Scientist: The target is an Entamoeba Myb-like domain-containing protein: MSAFTKWTTSELLVLFEAIQYCQRTNQDDWEYVSDLVKRTMSETGMTMNEKYNKYGCASQYNEFEIQYRELATDKSIVDFAVNFLREKRVAELEKEIREREAHINELKSHLA

The starting nanobody, numbered sequentially along its chain, is: QGQLVESGGGLVQPGGSLRLSCADAGDEIIFRAMAWYRQAPGKERELVARISALGTLTYADFVKGRFTISRDNAKSTLYLQMNSLKPEDTAMYYCARAKGSSSYSDENLYWGQGTRVTVSA

Predicted complex (target, then binder):
């Protein structure tokens, strides 16, 4: 009974960019992917989590492939994932900006 | 070392389909390069399909889009979906796992016992 915390869009993007990098540089090994993910999380101040080990990385890849293989069509699932997750992350950030702008406008109305 | 066990072979008519499975006692299928090979009587063993550790696929030219290699991490199982089968596909089919990170030579593979596929009218 291993319960990994859910991977955020940002975490999945780091994962799939690491996989893409390792494929393109002929470092075709989940240990190298895991090392890159762990280094990136450390460099951005994230708490280290066992889900970033090779088992967690490979599991997330498999879950994504099962869920999105039909949408990826002829494309590499990894290339599809990087583009898809970048678009999703941009949408998340745009929503956060809109929510912050609404909050600022509400605070301004109380000053009037 | 795990032991690879193939299943799913059988007799099928030309144009038919079969799904071969390969199970491993450990979880090495998840992390290793895996392949399907085949050997017809009197012929040398030949590569059918390969999947790398990170999921890069390679198919022999004779496959021509008819076969698909895949794996399921939850079940630790490698698959070969075989469609549009032809009599020349008749062979013993073997699952193979790389012993190390990148070698595909026979000396560097763990082999299963094989499952027989026969395609005849």
């Amino acid at each position: 009974m291993s319960a990994f915390t859910k991977w955020t869009t940002s975490e999945l993007l780091v994962l799939f960019e690491a996989i893409q990098y390792c494929q393109r540089t002929n470092q075709d090994d989940w240990e190298y992917v895991s090392d890159l993910v762990k280094r990136t999380m450390s460099e951005t101040g994230m708490t280290m989590n066992e889900k970033y080990n090779k088992y967690g990385c490979a599991s997330q890849y498999n879950e994504f492939e099962i869920q999105y293989r039909e949408l990826a069509t002829d494309k590499s699932i990894v290339d599809f994932a990087v583009n898809f997750l970048r678009e999703k992350r941009v949408a998340e950030l745009e929503k956060e900006i809109r929510e912050r702008e609404a909050h600022i406008n509400e605070l301004k109305s109380h000053l009037a | 070392q795990g032991q690879l066990v193939e299943s799913g072979g059988g007799l099928v008519q030309p144009g038919g389909s079969l799904r071969l499975s390969c199970a491993d006692a450990g979880d090495e299928i998840i992390f290793r390069a895996m392949a399907w090979y085949r050997q017809a009587p009197g012929k040398e063993r030949e590569l059918v399909a390969r999947i790398s550790a990170l999921g890069t696929l390679t198919y022999a030219d004779f496959v021509k889009g008819r076969f698909t290699i895949s794996r399921d991490n939850a079940k630790s199982t490698l698959y070969l979906q075989m469609n549009s089968l032809k009599p020349e596909d008749t062979a013993m089919y073997y699952c193979a796992r790389a012993k190390g990170s990148s070698s595909y030579s026979d000396e560097n593979l763990y082999w299963g016992q094989g499952t027989r596929v026969t395609v005849s009218a």

Colleague: Every structure and binding outcome here is computed, with nothing measured.

Scientist: What's the verdict on mutating the binder's Ala53 to Arg, Leu54 to His and Gly55 to Tyr?

Colleague: Unfavorable: far weaker predicted binding. In the starting design, our reference, Leu54 nestles against target Cys22, Gln23, Asp28, Trp30 and Val33. Polar, bulky replacements may disrupt that fit, but the mutant can't be placed reliably.

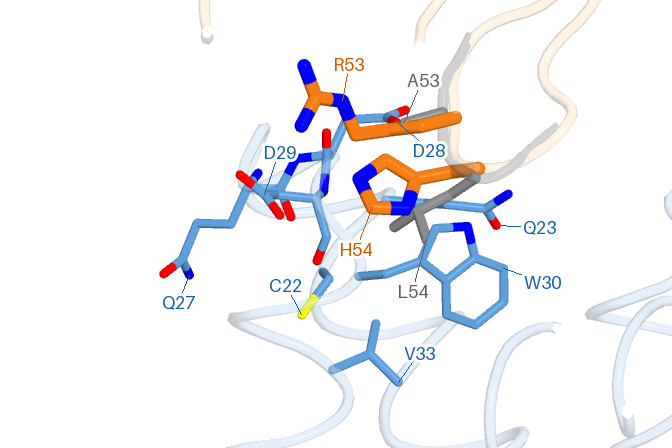
Leu54 to His and Ala53 to Arg overlaid on the reference pose, old side chains gray, new orange, and target residues including Asp28 and Trp30 blue. These views use one predicted model apiece and draw its polar contacts as dashes; a bond that most other predictions lack is treated as absent in the text.

Scientist: What would you expect from Phe31 to Ser, Leu54 to Val and Ser101 to Tyr?

Colleague: Expect much weaker binding. Phe31 normally lies against target Trp30, Lys54, Tyr55 and Ala58. Shrinking both it and Leu54 probably sacrifices buried surface, though no dependable structure emerges.

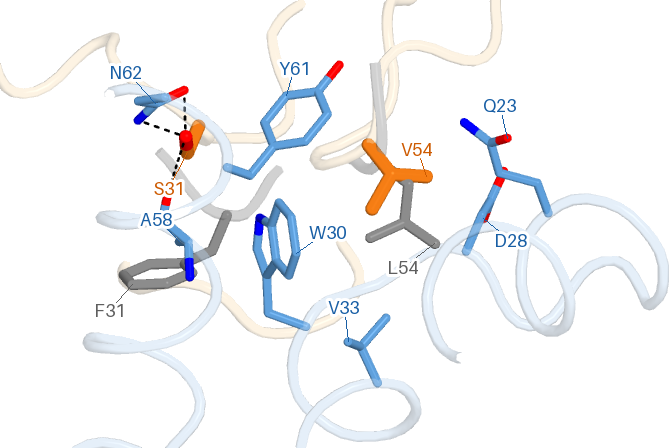
Leu54 to Val and Phe31 to Ser, with target Trp30, Val33 and Ala58.

Scientist: Ala53 to Tyr, Leu54 to Tyr and Gly55 to Ile: better, worse or equivalent?

Colleague: A far worse binder, as modelled, with uncertain placement. Ala53 makes backbone hydrogen bonds with target Asp28 and Trp30, a close approach that three larger side chains might obstruct.

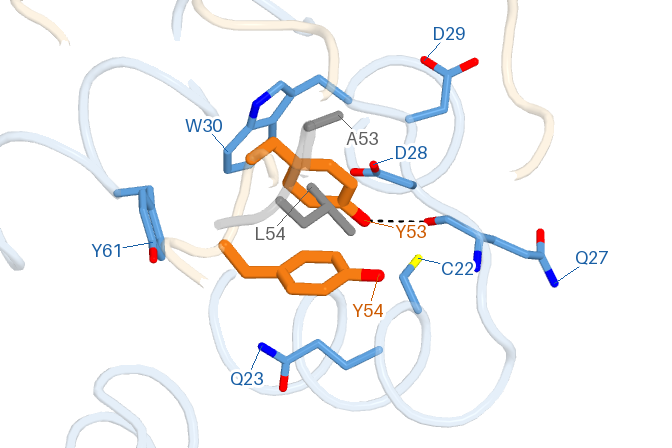
Leu54 to Tyr and Ala53 to Tyr, with target Asp28 and Trp30.

Scientist: What's the net effect of Asp27 to Ala, Ser52 to Glu and Leu54 to Asn?

Colleague: A large predicted loss, leaving no trustworthy pose. Ser52 hydrogen-bonds to target Asp28, which glutamate could repel, and asparagine lacks leucine's greasy surface.

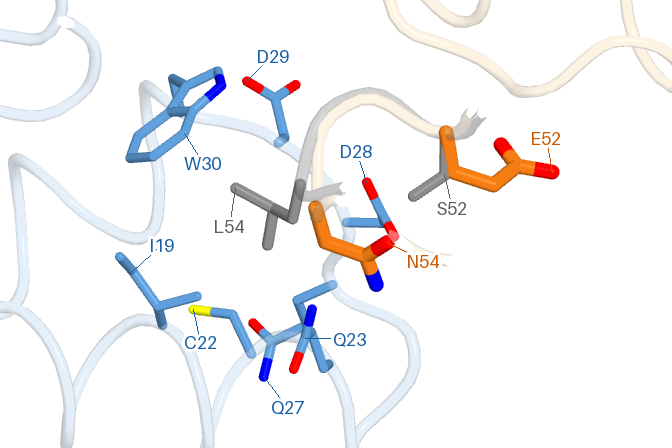
Leu54 to Asn and Ser52 to Glu on the reference pose, with target Asp28 and Trp30.

Scientist: Do Asp27 to Phe, Phe31 to Val and Leu54 to Trp strengthen or weaken the complex?

Colleague: They're predicted to weaken it greatly. The new geometry is uncertain, but tryptophan may be too big for leucine's niche, however hydrophobic it is.

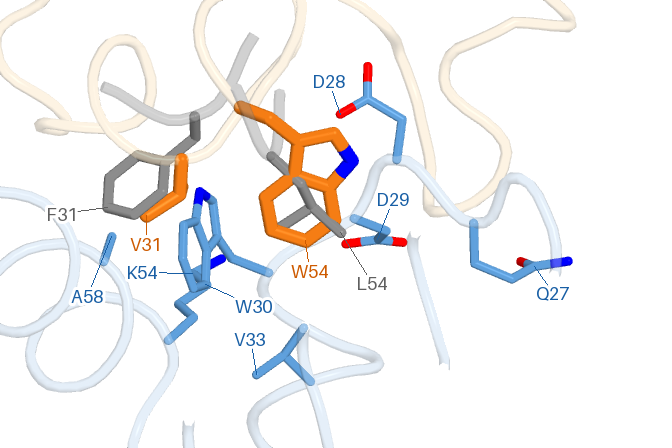
Leu54 to Trp and Phe31 to Val, with target Trp30, Val33 and Ala58.

Scientist: Your verdict on Phe31 to Gly, Ser52 to Asn and Ala53 to Thr?

Colleague: Much weaker computed binding, without a credible pose. Keeping Leu54 apparently isn't enough when three other residues that meet target Asp28 or Trp30 change together.

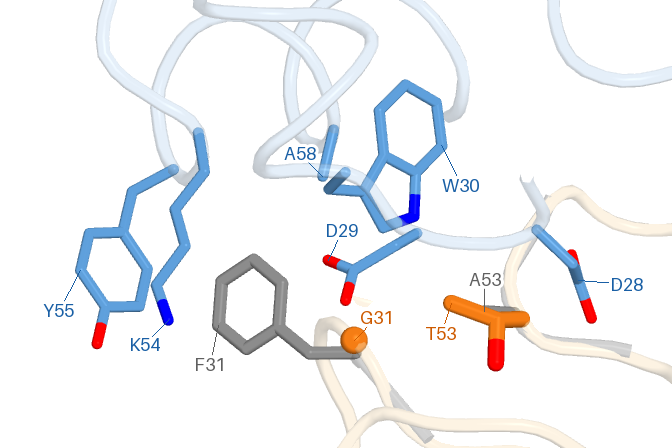
Ala53 to Thr and Phe31 to Gly, with target Asp28, Trp30 and Tyr55.

Scientist: What should I expect from Phe31 to Gln, Ala53 to Lys and Leu54 to Ala?

Colleague: Expect far weaker binding. The mutant's contacts can't be assigned, but it removes two hydrophobic partners of target Trp30, which plausibly contributes.

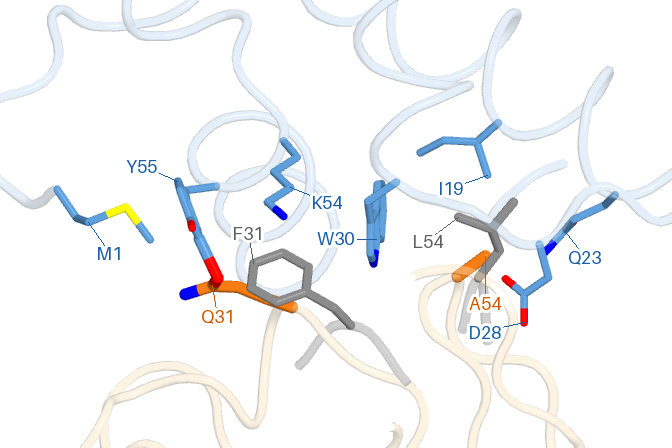
Leu54 to Ala and Phe31 to Gln, with target Gln23, Trp30 and Tyr55.

Scientist: How would you rate Asp27 to Phe, Ile30 to Tyr and Leu54 to Asn?

Colleague: Far worse in prediction, with no reliable placement, so the starting design remains the reference. Binder Asp27 and Ile30 only graze the target, making Leu54's replacement the likeliest cause, though it isn't isolated.

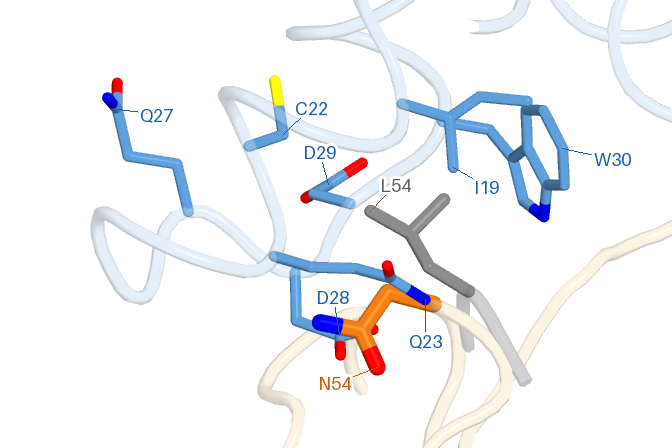
Leu54 to Asn on the reference pose, with target Cys22, Gln23 and Trp30.

Scientist: What's the net effect of Arg32 to Tyr, Thr56 to Val and Ser105 to Asp?

Colleague: A predicted gain, making this the reference. Thr56 only brushes target Gln23, whereas valine, with a methyl replacing the hydroxyl, rests against it. The other two positions make no lasting contact. Binder Ala53 loses its packing against target Asp28, but Ile30 settles onto target Trp30 and Ala58, adding a backbone hydrogen bond with Trp30. No single mutation can take the credit.

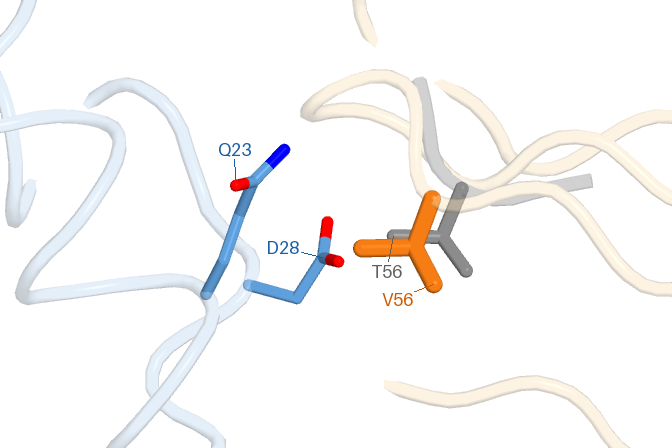
Thr56 to Val, with target Gln23 and Asp28.

Scientist: Do Ile30 to Glu, Phe31 to Leu and Ser102 to His strengthen or weaken that complex?

Colleague: They weaken it, the predictions say. Glu30 keeps the backbone bond but loses isoleucine's packing against target Trp30, Ala58, Tyr61 and Asn62, and Leu31 misses Ala58. His102's new hydrogen bonds to target Asp29 and Tyr32 apparently can't compensate.

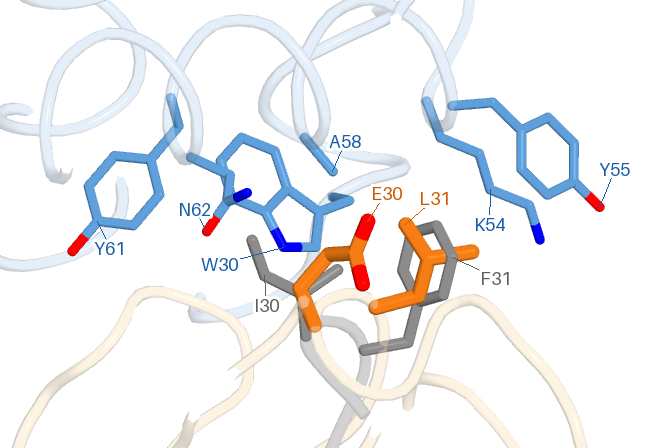
Phe31 to Leu and Ile30 to Glu, with target Trp30, Ala58 and Tyr61.

Scientist: And the verdict on Phe31 to Arg, Ser52 to Arg and Ser102 to Gly?

Colleague: No real change in predicted binding, so the reference stays. Of phenylalanine's target partners, Arg31 retains only Tyr55. Arg52 hydrogen-bonds to target Asn26 and lies against Asp28, where charge attraction may offset the lost packing.

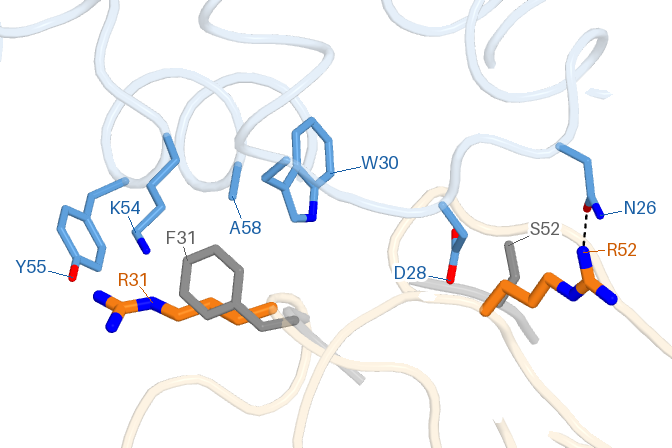
Phe31 to Arg and Ser52 to Arg, with target Asn26, Asp28 and Tyr55.

Scientist: What would you expect from Ser52 to His, Gly55 to Ala and Ser101 to Arg?

Colleague: Expect roughly unchanged binding, and the same reference. His52 trades a hydrogen bond with target Asp28 for packing, while Ala55 and Arg101 hardly reach the target. Elsewhere, binder Asn73 gains a hydrogen bond as Ile30 and Leu54 lose some packing.

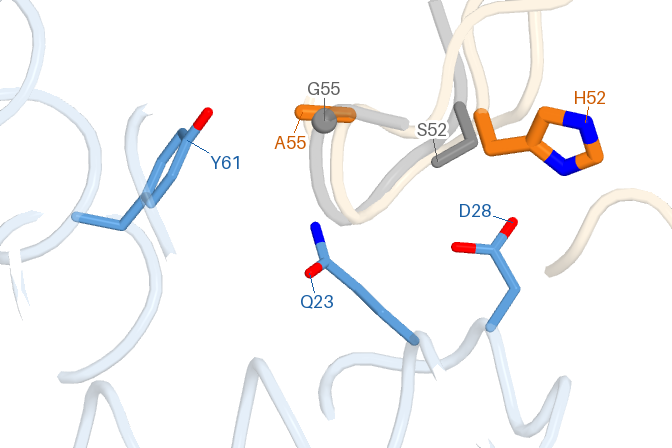
Ser52 to His and Gly55 to Ala, with target Gln23, Asp28 and Tyr61.

Scientist: Ala53 to His, Gly55 to His and Ser102 to Tyr: better, worse or equivalent?

Colleague: Far worse, as computed. The histidines add hydrogen bonds to target Asp28 and Tyr61, and Tyr102 meets target Asp29. Yet binder Ile30 and Phe31 both lose their packing against target Trp30, suggesting the added bulk displaces more valuable contacts.

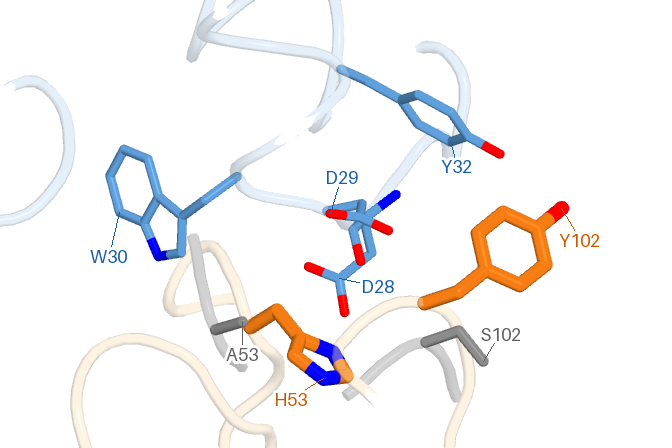
Ala53 to His and Ser102 to Tyr, with target Asp28, Asp29 and Trp30.

Scientist: What's the net result of Ala33 to Leu, Gly100 to Lys and Glu107 to Ser?

Colleague: A gain in modelled binding, and all three carry forward. None steadily touches the target, before or after. Binder Asn73 gains a hydrogen bond to target Asn62 while Ile30 loses its packing there, so contacts don't clearly explain the result.

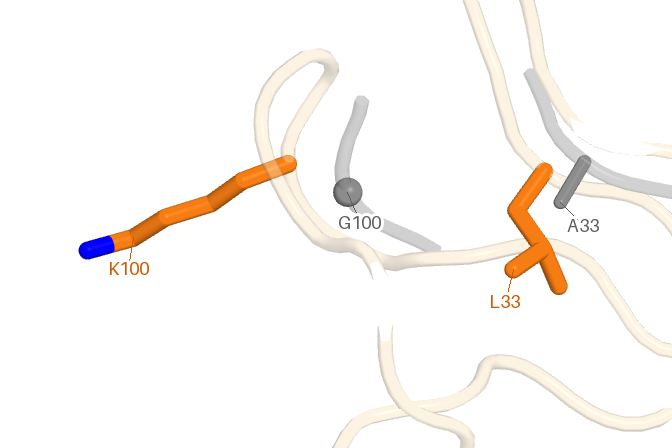
Ala33 to Leu and Gly100 to Lys, with no target residue close enough to draw.

Scientist: Do Tyr104 to Thr, Asp106 to Glu and Leu109 to Phe strengthen or weaken the complex?

Colleague: They're predicted to strengthen it, so this becomes the reference. Tyr104's contact with target Asp28 disappears, and none of the new residues engages the target. Instead, binder Ser101 and Ser102 hydrogen-bond to Asp28's backbone, and Ser101 leans on target Asp29. Perhaps removing the ring lets this loop, CDR3, settle closer.

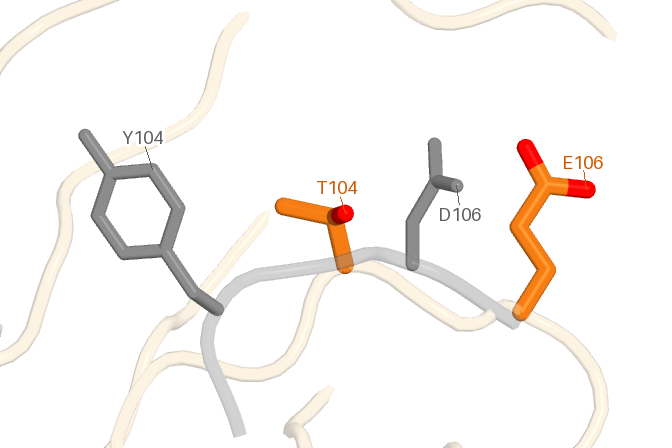
Tyr104 to Thr and Asp106 to Glu, the old binder overlaid on the new pose, with no target residue near enough to draw.

Scientist: What's the verdict on Phe31 to Tyr, Leu54 to Ile and Ser101 to Asn?

Colleague: Far weaker predicted binding. Tyr31 loses target Trp30 and Lys54. Ile54 still occupies leucine's niche, but binder positions 53, 54, 101 and 102 each lose a hydrogen bond with target Asp28. Asn101 bonds to target Asp29 instead.

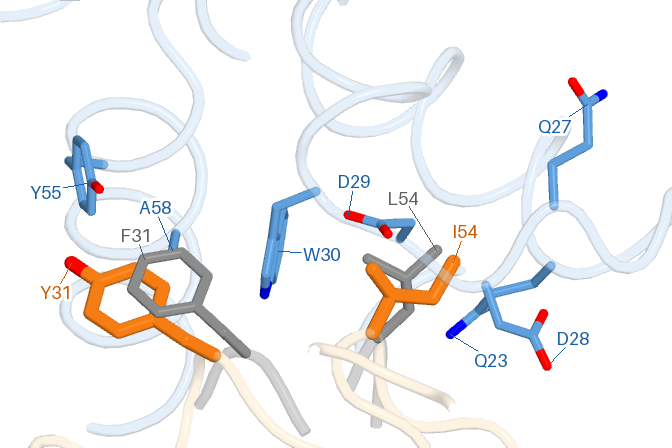
Leu54 to Ile and Phe31 to Tyr, with target Asp28, Trp30 and Tyr55.

Scientist: And your expectation for Phe31 to Tyr and Leu54 to Ile with Ser102 to Asn?

Colleague: Expect much weaker binding again. Asn102 keeps serine's bond to the backbone of target Asp28, but binder positions 53 and 54 lose their bonds with that residue, and Tyr31 retains only target Ala58. This casts suspicion on the two shared mutations, conservative as they look.

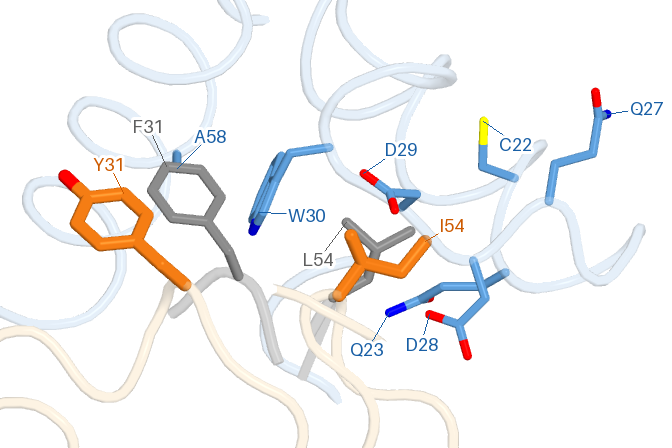
Leu54 to Ile and Phe31 to Tyr, with target Asp28, Trp30 and Ala58.

Scientist: How do you rate Glu28 to Gln, Phe31 to Ile and Leu54 to Gln?

Colleague: A far worse binder in prediction, with no convincing pose. Binder Glu28 only skims target Tyr55, so losing the ring at 31 and making 54 polar are likelier causes.

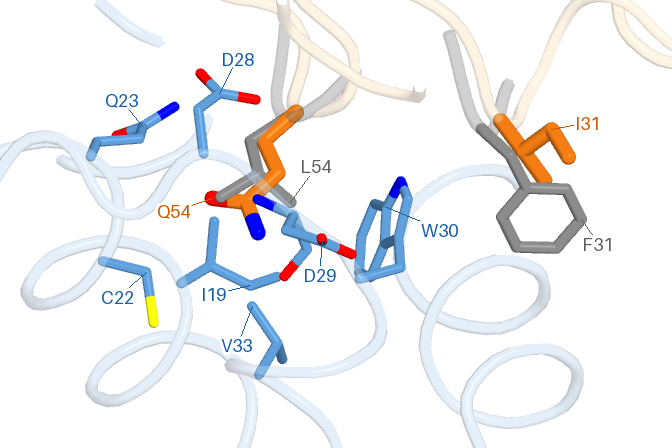
Leu54 to Gln and Phe31 to Ile on the reference pose, with target Cys22, Trp30 and Val33.

Scientist: What's the net effect of Leu54 to Ile, Ser101 to Tyr and Ser102 to Arg?

Colleague: A large predicted loss. Ile54 preserves leucine's contacts here, but both serines' hydrogen bonds to target Asp28 vanish, as does Ile30's packing against target Trp30. Arg102's bond to target Tyr32 seems a poor substitute.

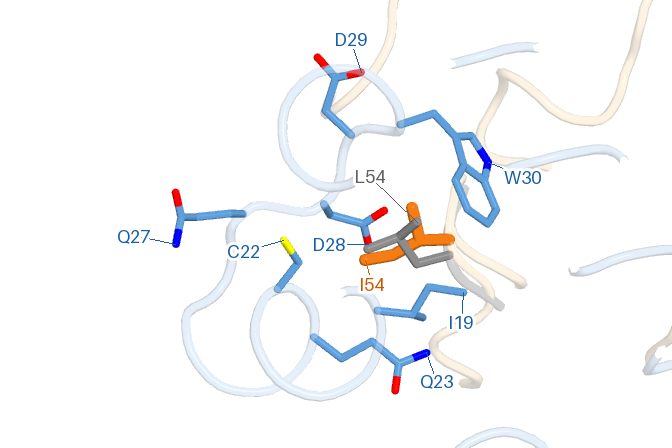
Leu54 to Ile, with target Cys22, Gln23, Asp28 and Trp30.

Scientist: Which design is best overall?

Colleague: The reference that adds Thr104, Glu106 and Phe109 to Tyr32, Val56, Asp105, Leu33, Lys100 and Ser107. It's predicted to bind far better than the start, with a confidently modelled interface: QGQLVESGGGLVQPGGSLRLSCADAGDEIIFYLMAWYRQAPGKERELVARISALGVLTYADFVKGRFTISRDNAKSTLYLQMNSLKPEDTAMYYCARAKKSSSTDESNFYWGQGTRVTVSA

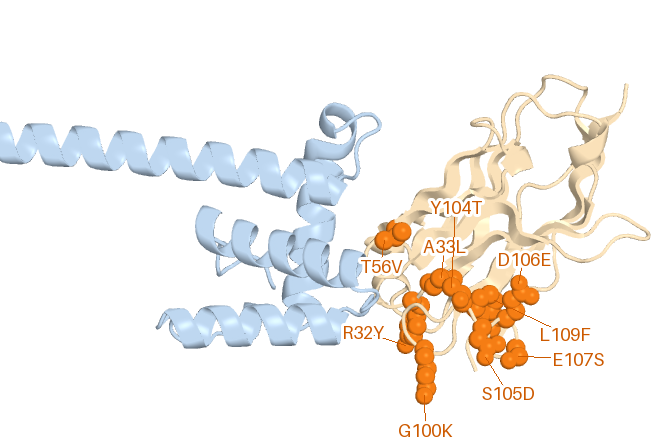
The whole final complex, target pale blue and binder pale orange, with side chains differing from the start as orange spheres.

Scientist: So what does this target want from a binder?

Colleague: The predictions favor hydrophobic packing around target Trp30, supplied by binder Ile30, Phe31 and Leu54, and hydrogen bonds with target Asp28 from small residues: Ser52, Ala53, Ser101 and Ser102. Binder Val56 and Asn73 add support at target Gln23 and Asn62. The gains come from changing this core's surroundings.

They disfavor replacing Leu54, enlarging Ala53, putting bulk at Gly55, or trading hydrophobic packing for extra polar contacts. Binder positions 31 and 52 have some latitude, since arginine at both, or histidine at 52, appears in mutants predicted to bind about as well as their reference. Every mutant changes three residues, so each positional preference remains an inference.